The starting design is a 120-residue nanobody set against a mostly helical face of the probable phospholipid ABC transporter-binding protein MlaB from Budviciaceae. Every structure and outcome here is computed, and none has been confirmed by experiment.

Target sequence: MATASLSQQSADGVVTLSGDLNRETLMPLWTARHSLMASDVHTLDVAGLERVDSPGLAMLVYLLDESSAKGHSVRLSGMTEKLQSLIALYNLQQIIQPYLLSQADGL

Starting nanobody: QLQLVESGGGLVQAGGSLRLSCTASGFTLLMGWFRQGPGKEREFVASIELSDGSTYYADSVKGRFTISRDNAKNTLYLQMNSLKSEDTAVYYCAANYVPVGPEEDSFNYWGKGTRVTVSS

In silico complex, binder last:
Amino acid sequence: MATASLSQQSADGVVTLSGDLNRETLMPLWTARHSLMASDVHTLDVAGLERVDSPGLAMLVYLLDESSAKGHSVRLSGMTEKLQSLIALYNLQQIIQPYLLSQADGL
Amino acid sequence: QLQLVESGGGLVQAGGSLRLSCTASGFTLLMGWFRQGPGKEREFVASIELSDGSTYYADSVKGRFTISRDNAKNTLYLQMNSLKSEDTAVYYCAANYVPVGPEEDSFNYWGKGTRVTVSS
């Protein structure tokens, strides 16, 4: 079995995460946590996440919460059914919902 | 934002026991306790990773302190037994969504602290 991996790209205000997001692969995101969601980032795109576990979900919540706490307007895009099921399992829909409703969609 | 409220601090005689509580306002996979004694830097006491139940303790408190969590109440406990004067400190509840280990910079959210004084 291939080693689990996560890839991360940033362009045009979009941070894109792809692959496996779990306790082991989240560590580069944790290391970059203070700079990853820069003030010009408006979207965290997770459509490419193939597998996410509860530590991985916690990392997504952290990034959104930190960005919001700094006053940044950020949107979570590309929610998969697997990720939605995990959010429901941990009863996190109220925490995530504001990030699914972007004021900047039409702008 | 995750909010943390501590309680249970007070004055206790050396050799005595005290239980601290911390209620979290929401989801977290890492919670712990730090303390800052008079004139000292804040130091790690104990933590629990809620994703797998792993616990970690500073050497100075092993065997005397027990960390535990009531998940239904979102409440973290620190049972402190065999207290010594050097345990006198302000005790801080700390947490993160992410279970990234017991290092201080792994904890993003902090309570205001509860004071414990151990008298001779």

Numbering runs sequentially along each chain, not by an antibody scheme. The binder's F27 and L29 lie around target A58, while its long third loop lays Y97, V98, P99 and V100 across a surface that includes target L26, W30, P55, M59 and Y62. Polar contacts accompany this nonpolar patch: binder E49 and D105 form salt bridges with target R23 and R33, respectively, and binder N108 and Y109 hydrogen-bond to target Y62 and D65.

Each mutant is compared with the parent sequence, meaning the best design up to that point.

## Mutant 1: V100L

Binder V100 rests against target W30, and V100L lengthens it by a carbon. The replacement is predicted to make the binder inferior to the parent sequence, so valine stays. The mutant cannot be placed reliably on the target, which leaves no contacts to explain the loss.

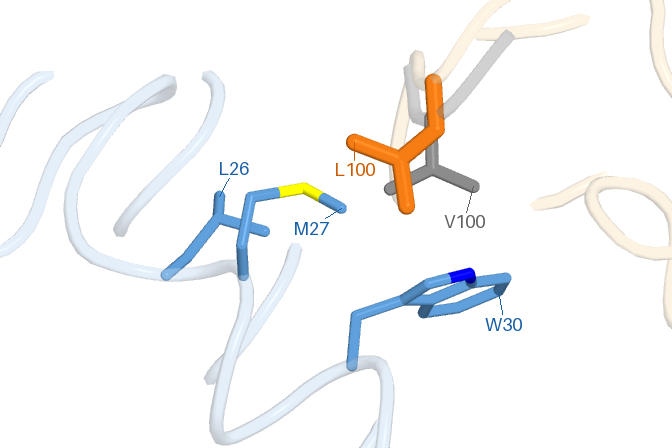
V100L beside target L26, M27 and W30, with the old side chain in gray, the new one in orange and target residues in blue. Only one of the repeated predictions is pictured each time, with dashes for its possible hydrogen bonds; the description keeps to bonds found in a majority of the models.

## Mutant 2: E49D

E49D shortens the binder's acid that pairs with target R23, a loop residue. The binder ends up binding better in the prediction, and D49 is carried forward. The salt bridge survives, and binder S51 gains a hydrogen bond to the same arginine. The shorter side chain probably holds R23 where neighbouring binder residues can also reach it.

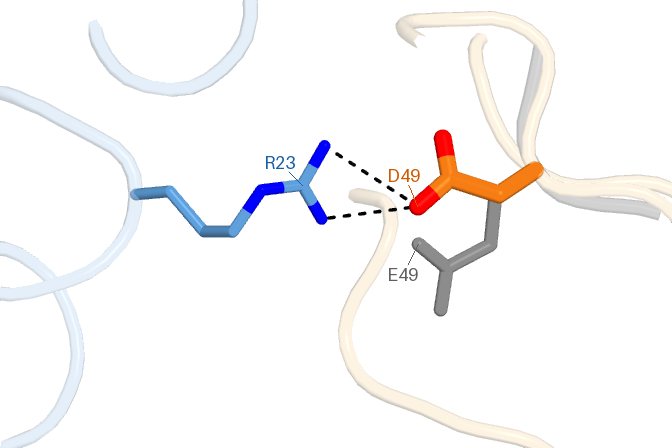
E49D with target R23.

## Mutant 3: D49W

D49W puts a bulky, neutral indole in place of the aspartate bridging to target R23. I would sum up the predicted result as far worse, and D49 stays. No dependable binding pose emerges, but lost charge and added bulk are both plausible causes.

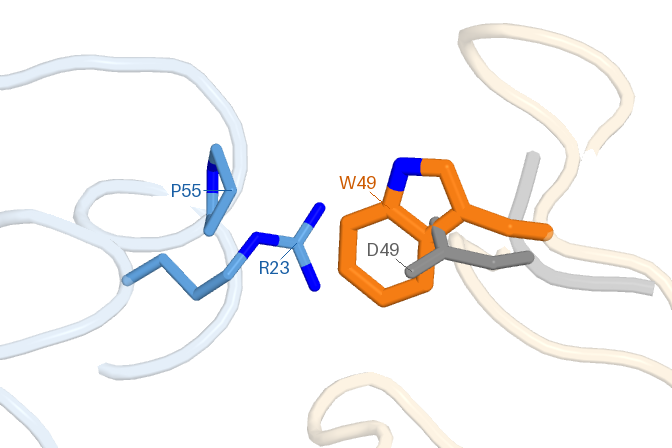
D49W laid onto the earlier design's pose, with target R23 and P55.

## Mutant 4: V100F

V100F swaps the valine touching target W30 for an aromatic residue. Against the parent sequence, computed binding is worse. The ring reaches target L26 and M27 as well as W30, and contacts shift elsewhere. Binder Q1 meets target A69, binder N108 meets W30, and binder Y97 gains a hydrogen bond to target D65 as binder Y109 loses its own; binder V98 also leaves target Y62. Since leucine fares worse too, I suspect that larger side chains here disturb how the loop sits.

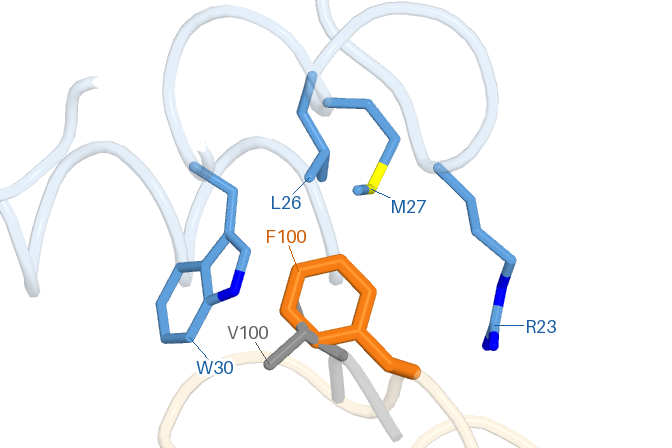
V100F with target R23, L26, M27 and W30.

## Mutant 5: D105G

D105G removes the binder side chain that forms a salt bridge with target R33. As modelled, this renders the binder about as sticky as before, and the replacement is not kept. Glycine only grazes target W30 and R33, suggesting that the bridge contributes little overall.

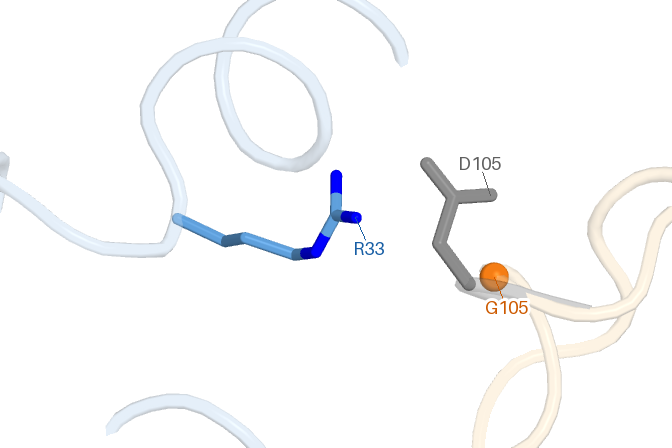
D105G with target R33.

## Mutant 6: D105E

D105E keeps the charge facing target R33 but extends it by a methylene. With glutamate installed, the nanobody is expected to be a roughly equivalent binder, and D105 remains. The bridge is lost again, leaving only marginal contact with target W30 and R33. Perhaps this ion pair scarcely repays the cost of shedding water.

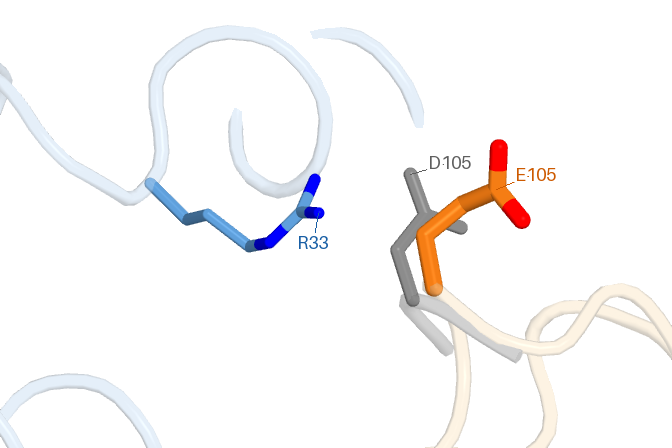
D105E with target R33.

## Mutant 7: S51D

Binder S51 hydrogen-bonds to target R23 and leans on target P55; S51D gives it a negative charge. Predicted binding is superior to that of the parent sequence, so D51 joins D49. The hydrogen bond becomes a salt bridge while the proline contact holds. Arginine's broad guanidinium can engage several carboxylates, and the added attraction probably accounts for the gain.

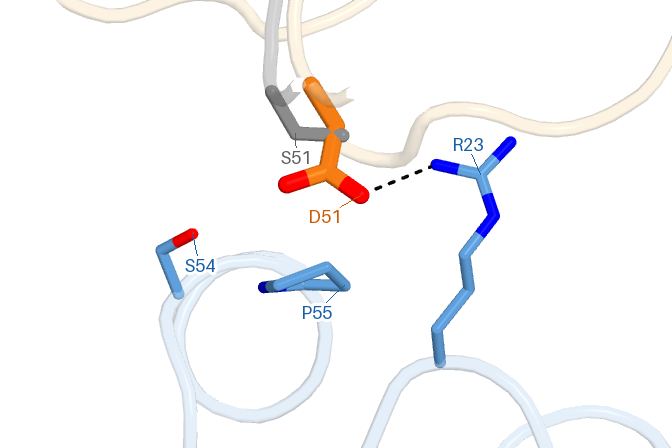
S51D with target R23, S54 and P55.

## Mutant 8: D52K

Binder D52 also forms a salt bridge with target R23, and D52K reverses its charge. The modelled binder ends up binding about as well as before, and the parent sequence stands. Lysine lies against the arginine despite their like charges. Its flexible tip may stay solvated, with binder D49 and D51 supplying the attraction that matters.

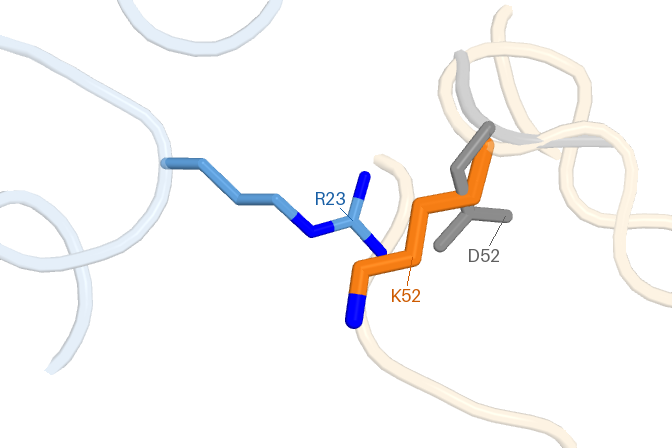
D52K with target R23.

## Mutant 9: D49N

D49N turns an aspartate paired with target R23 into a neutral amide of nearly the same shape. In a word, the prediction is worse. Asparagine hardly contacts R23, and a new contact between binder V98 and target W30 does not make up the difference. With size essentially unchanged, the likely requirement at binder position 49 is the charge itself.

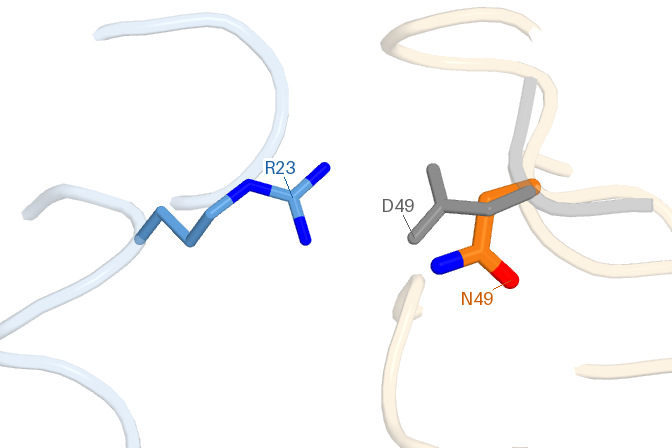
D49N with target R23.

## Mutant 10: F27L

Binder F27 sits against target A58, Y90 and L92, and F27L trades its ring for a smaller aliphatic group. Relative to the parent sequence, computed binding is far worse. Leucine keeps A58 and L92 but falls short of Y90. This helical patch seems to need the breadth of the ring as well as its hydrophobicity.

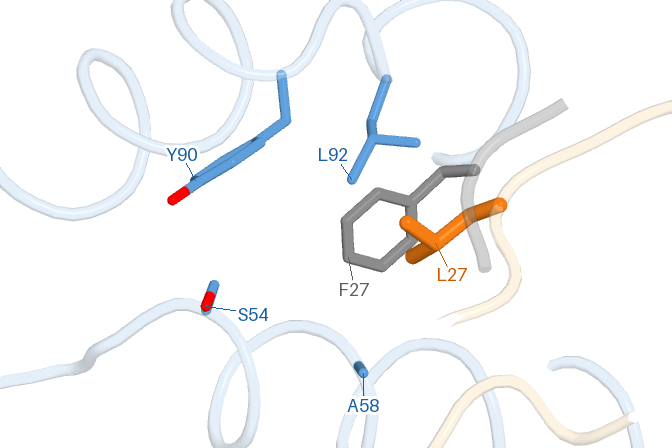
F27L with target S54, A58, Y90 and L92.

## Mutant 11: N96G

Binder N96, near the start of the third loop, touches target W30, and N96G deletes its side chain. The replacement renders the binder stickier in the prediction and is carried forward. Glycine makes no consistent target contact, but binder V98 now reaches W30, and binder D105 hydrogen-bonds to target H34. In exchange, binder Y97 leaves target A58, and D105 loses its backbone hydrogen bond to target R33. The benefit looks indirect, with extra room or backbone freedom letting the loop settle differently.

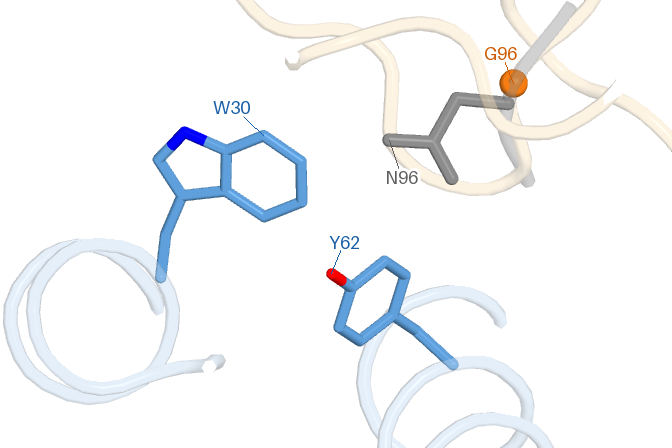
N96G with target W30 and Y62.

## Mutant 12: P99Y

Binder P99 nestles against target R23 and P55 and makes a backbone hydrogen bond to that arginine; P99Y substitutes a large aromatic residue. With tyrosine in place, the nanobody is expected to be a far inferior binder. Y99 only brushes R23, binder D52 loses its salt bridge, and binder V98 comes off target A58 and M59. New contacts from binder Y97 to target A58 and binder V100 to target M27 do not compensate. Proline's compact, constrained ring probably shapes the loop for its neighbours.

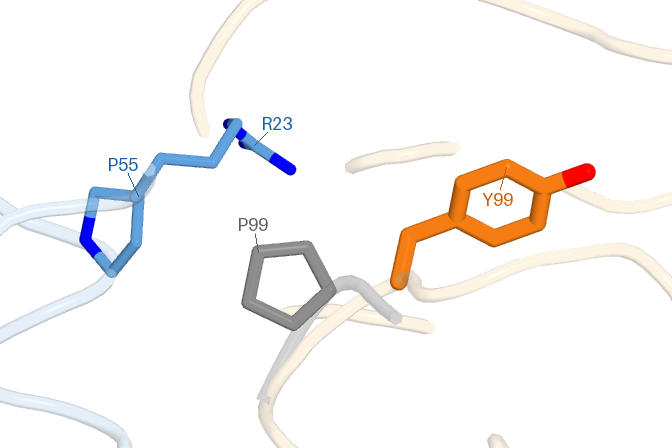
P99Y with target R23 and P55.

## Mutant 13: Y97F

Y97F removes the hydroxyl from the binder ring lying along target V61, Y62 and D65. This is predicted to leave the binder inferior to the parent sequence. Phenylalanine touches the same residues, so the contacts do not explain the drop. A polar interaction between the hydroxyl and D65 is conceivable, though the parent sequence shows no hydrogen bond there.

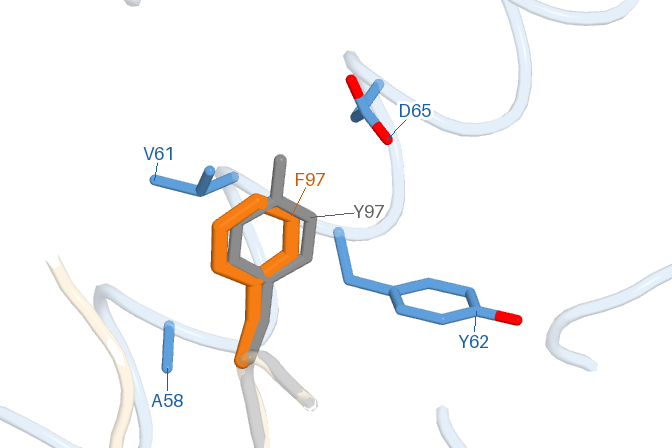
Y97F with target A58, V61, Y62 and D65.

## Mutant 14: D52Q

D52Q puts a neutral amide where binder D52 bridges to target R23. Computed binding ends up much as before, and aspartate is retained. Glutamine lies against the arginine and hydrogen-bonds to it. Together with the lysine result, this suggests that the charge at this position is dispensable.

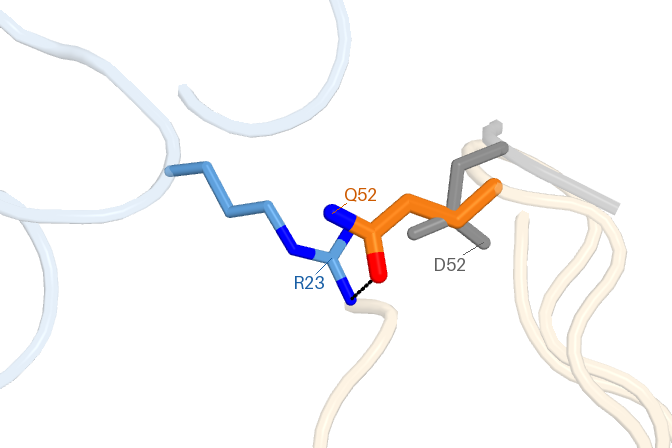
D52Q with target R23.

## Mutant 15: F27L with G96 present

F27L now enters the parent sequence carrying G96, where the ring still contacts target A58, Y90 and L92. My one-word summary of the prediction is worse, and F27 stays. Leucine keeps all those partners this time, and binder L29 gains target P55, but binder D51 loses a hydrogen bond to target S54 and binder V98 leaves target Y62. Loss of the Y90 contact therefore cannot explain both leucine results; more likely, phenylalanine fills the patch better.

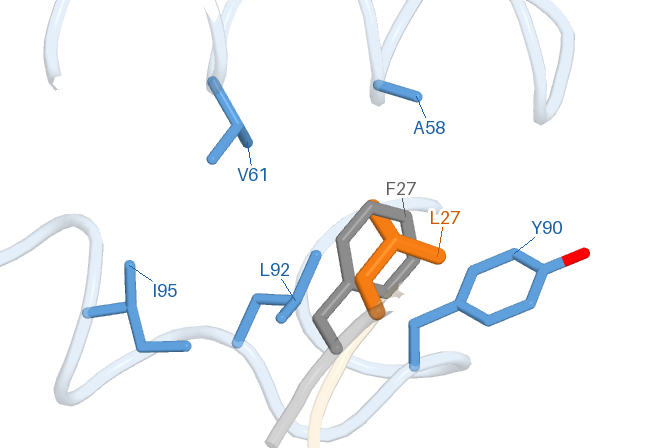
F27L with target A58, V61, Y90, L92 and I95.

## Mutant 16: D52K with G96 present

D52K again reverses a charge paired with target R23, now in the G96 background. Compared with the parent sequence, predicted binding is about equivalent, and the replacement is not adopted. Lysine once more rests against the like-charged arginine, supporting the idea that this position is permissive.

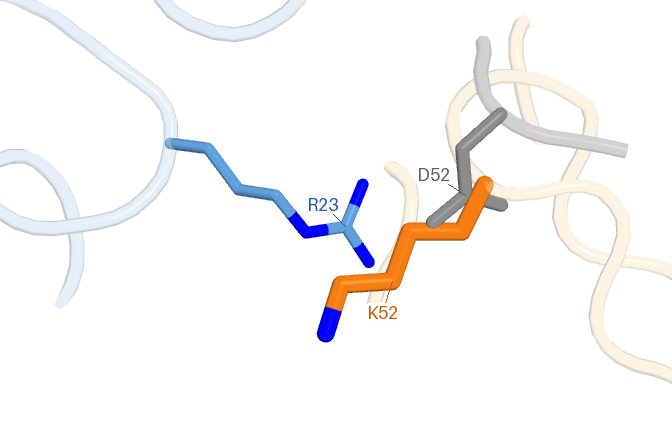
D52K with target R23.

## The best design and what the target favors

The best design of the series is mutant 11, which carries E49D+S51D+N96G. It is predicted to bind far better than the start, with a confidently modelled interface.

Final sequence: QLQLVESGGGLVQAGGSLRLSCTASGFTLLMGWFRQGPGKEREFVASIDLDDGSTYYADSVKGRFTISRDNAKNTLYLQMNSLKSEDTAVYYCAAGYVPVGPEEDSFNYWGKGTRVTVSS

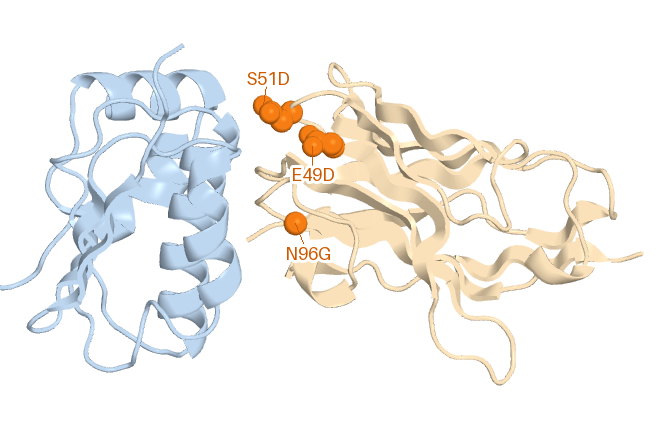
The whole final complex, with the target in pale blue, the binder in pale orange and the replacements E49D+S51D+N96G as orange spheres.

Around target R23, the predictions favor short acids at binder positions 49 and 51. Position 49 does less well with glutamate or asparagine, and far less well with tryptophan. Other salt bridges appear to matter less, since binder position 52 accepts glutamine or lysine, and position 105, opposite target R33, accepts glycine or glutamate.

On the helical face, the predictions favor an aromatic binder F27 against target A58, Y90 and L92, and a third loop with glycine at 96 followed by Y97, V98, P99 and V100. Binder V98 is central to the modelled packing, although no mutant tests it. The changes to avoid in the binder are shrinking F27 to leucine, removing the Y97 hydroxyl, putting a bulky aromatic in place of P99, enlarging V100 and neutralizing D49.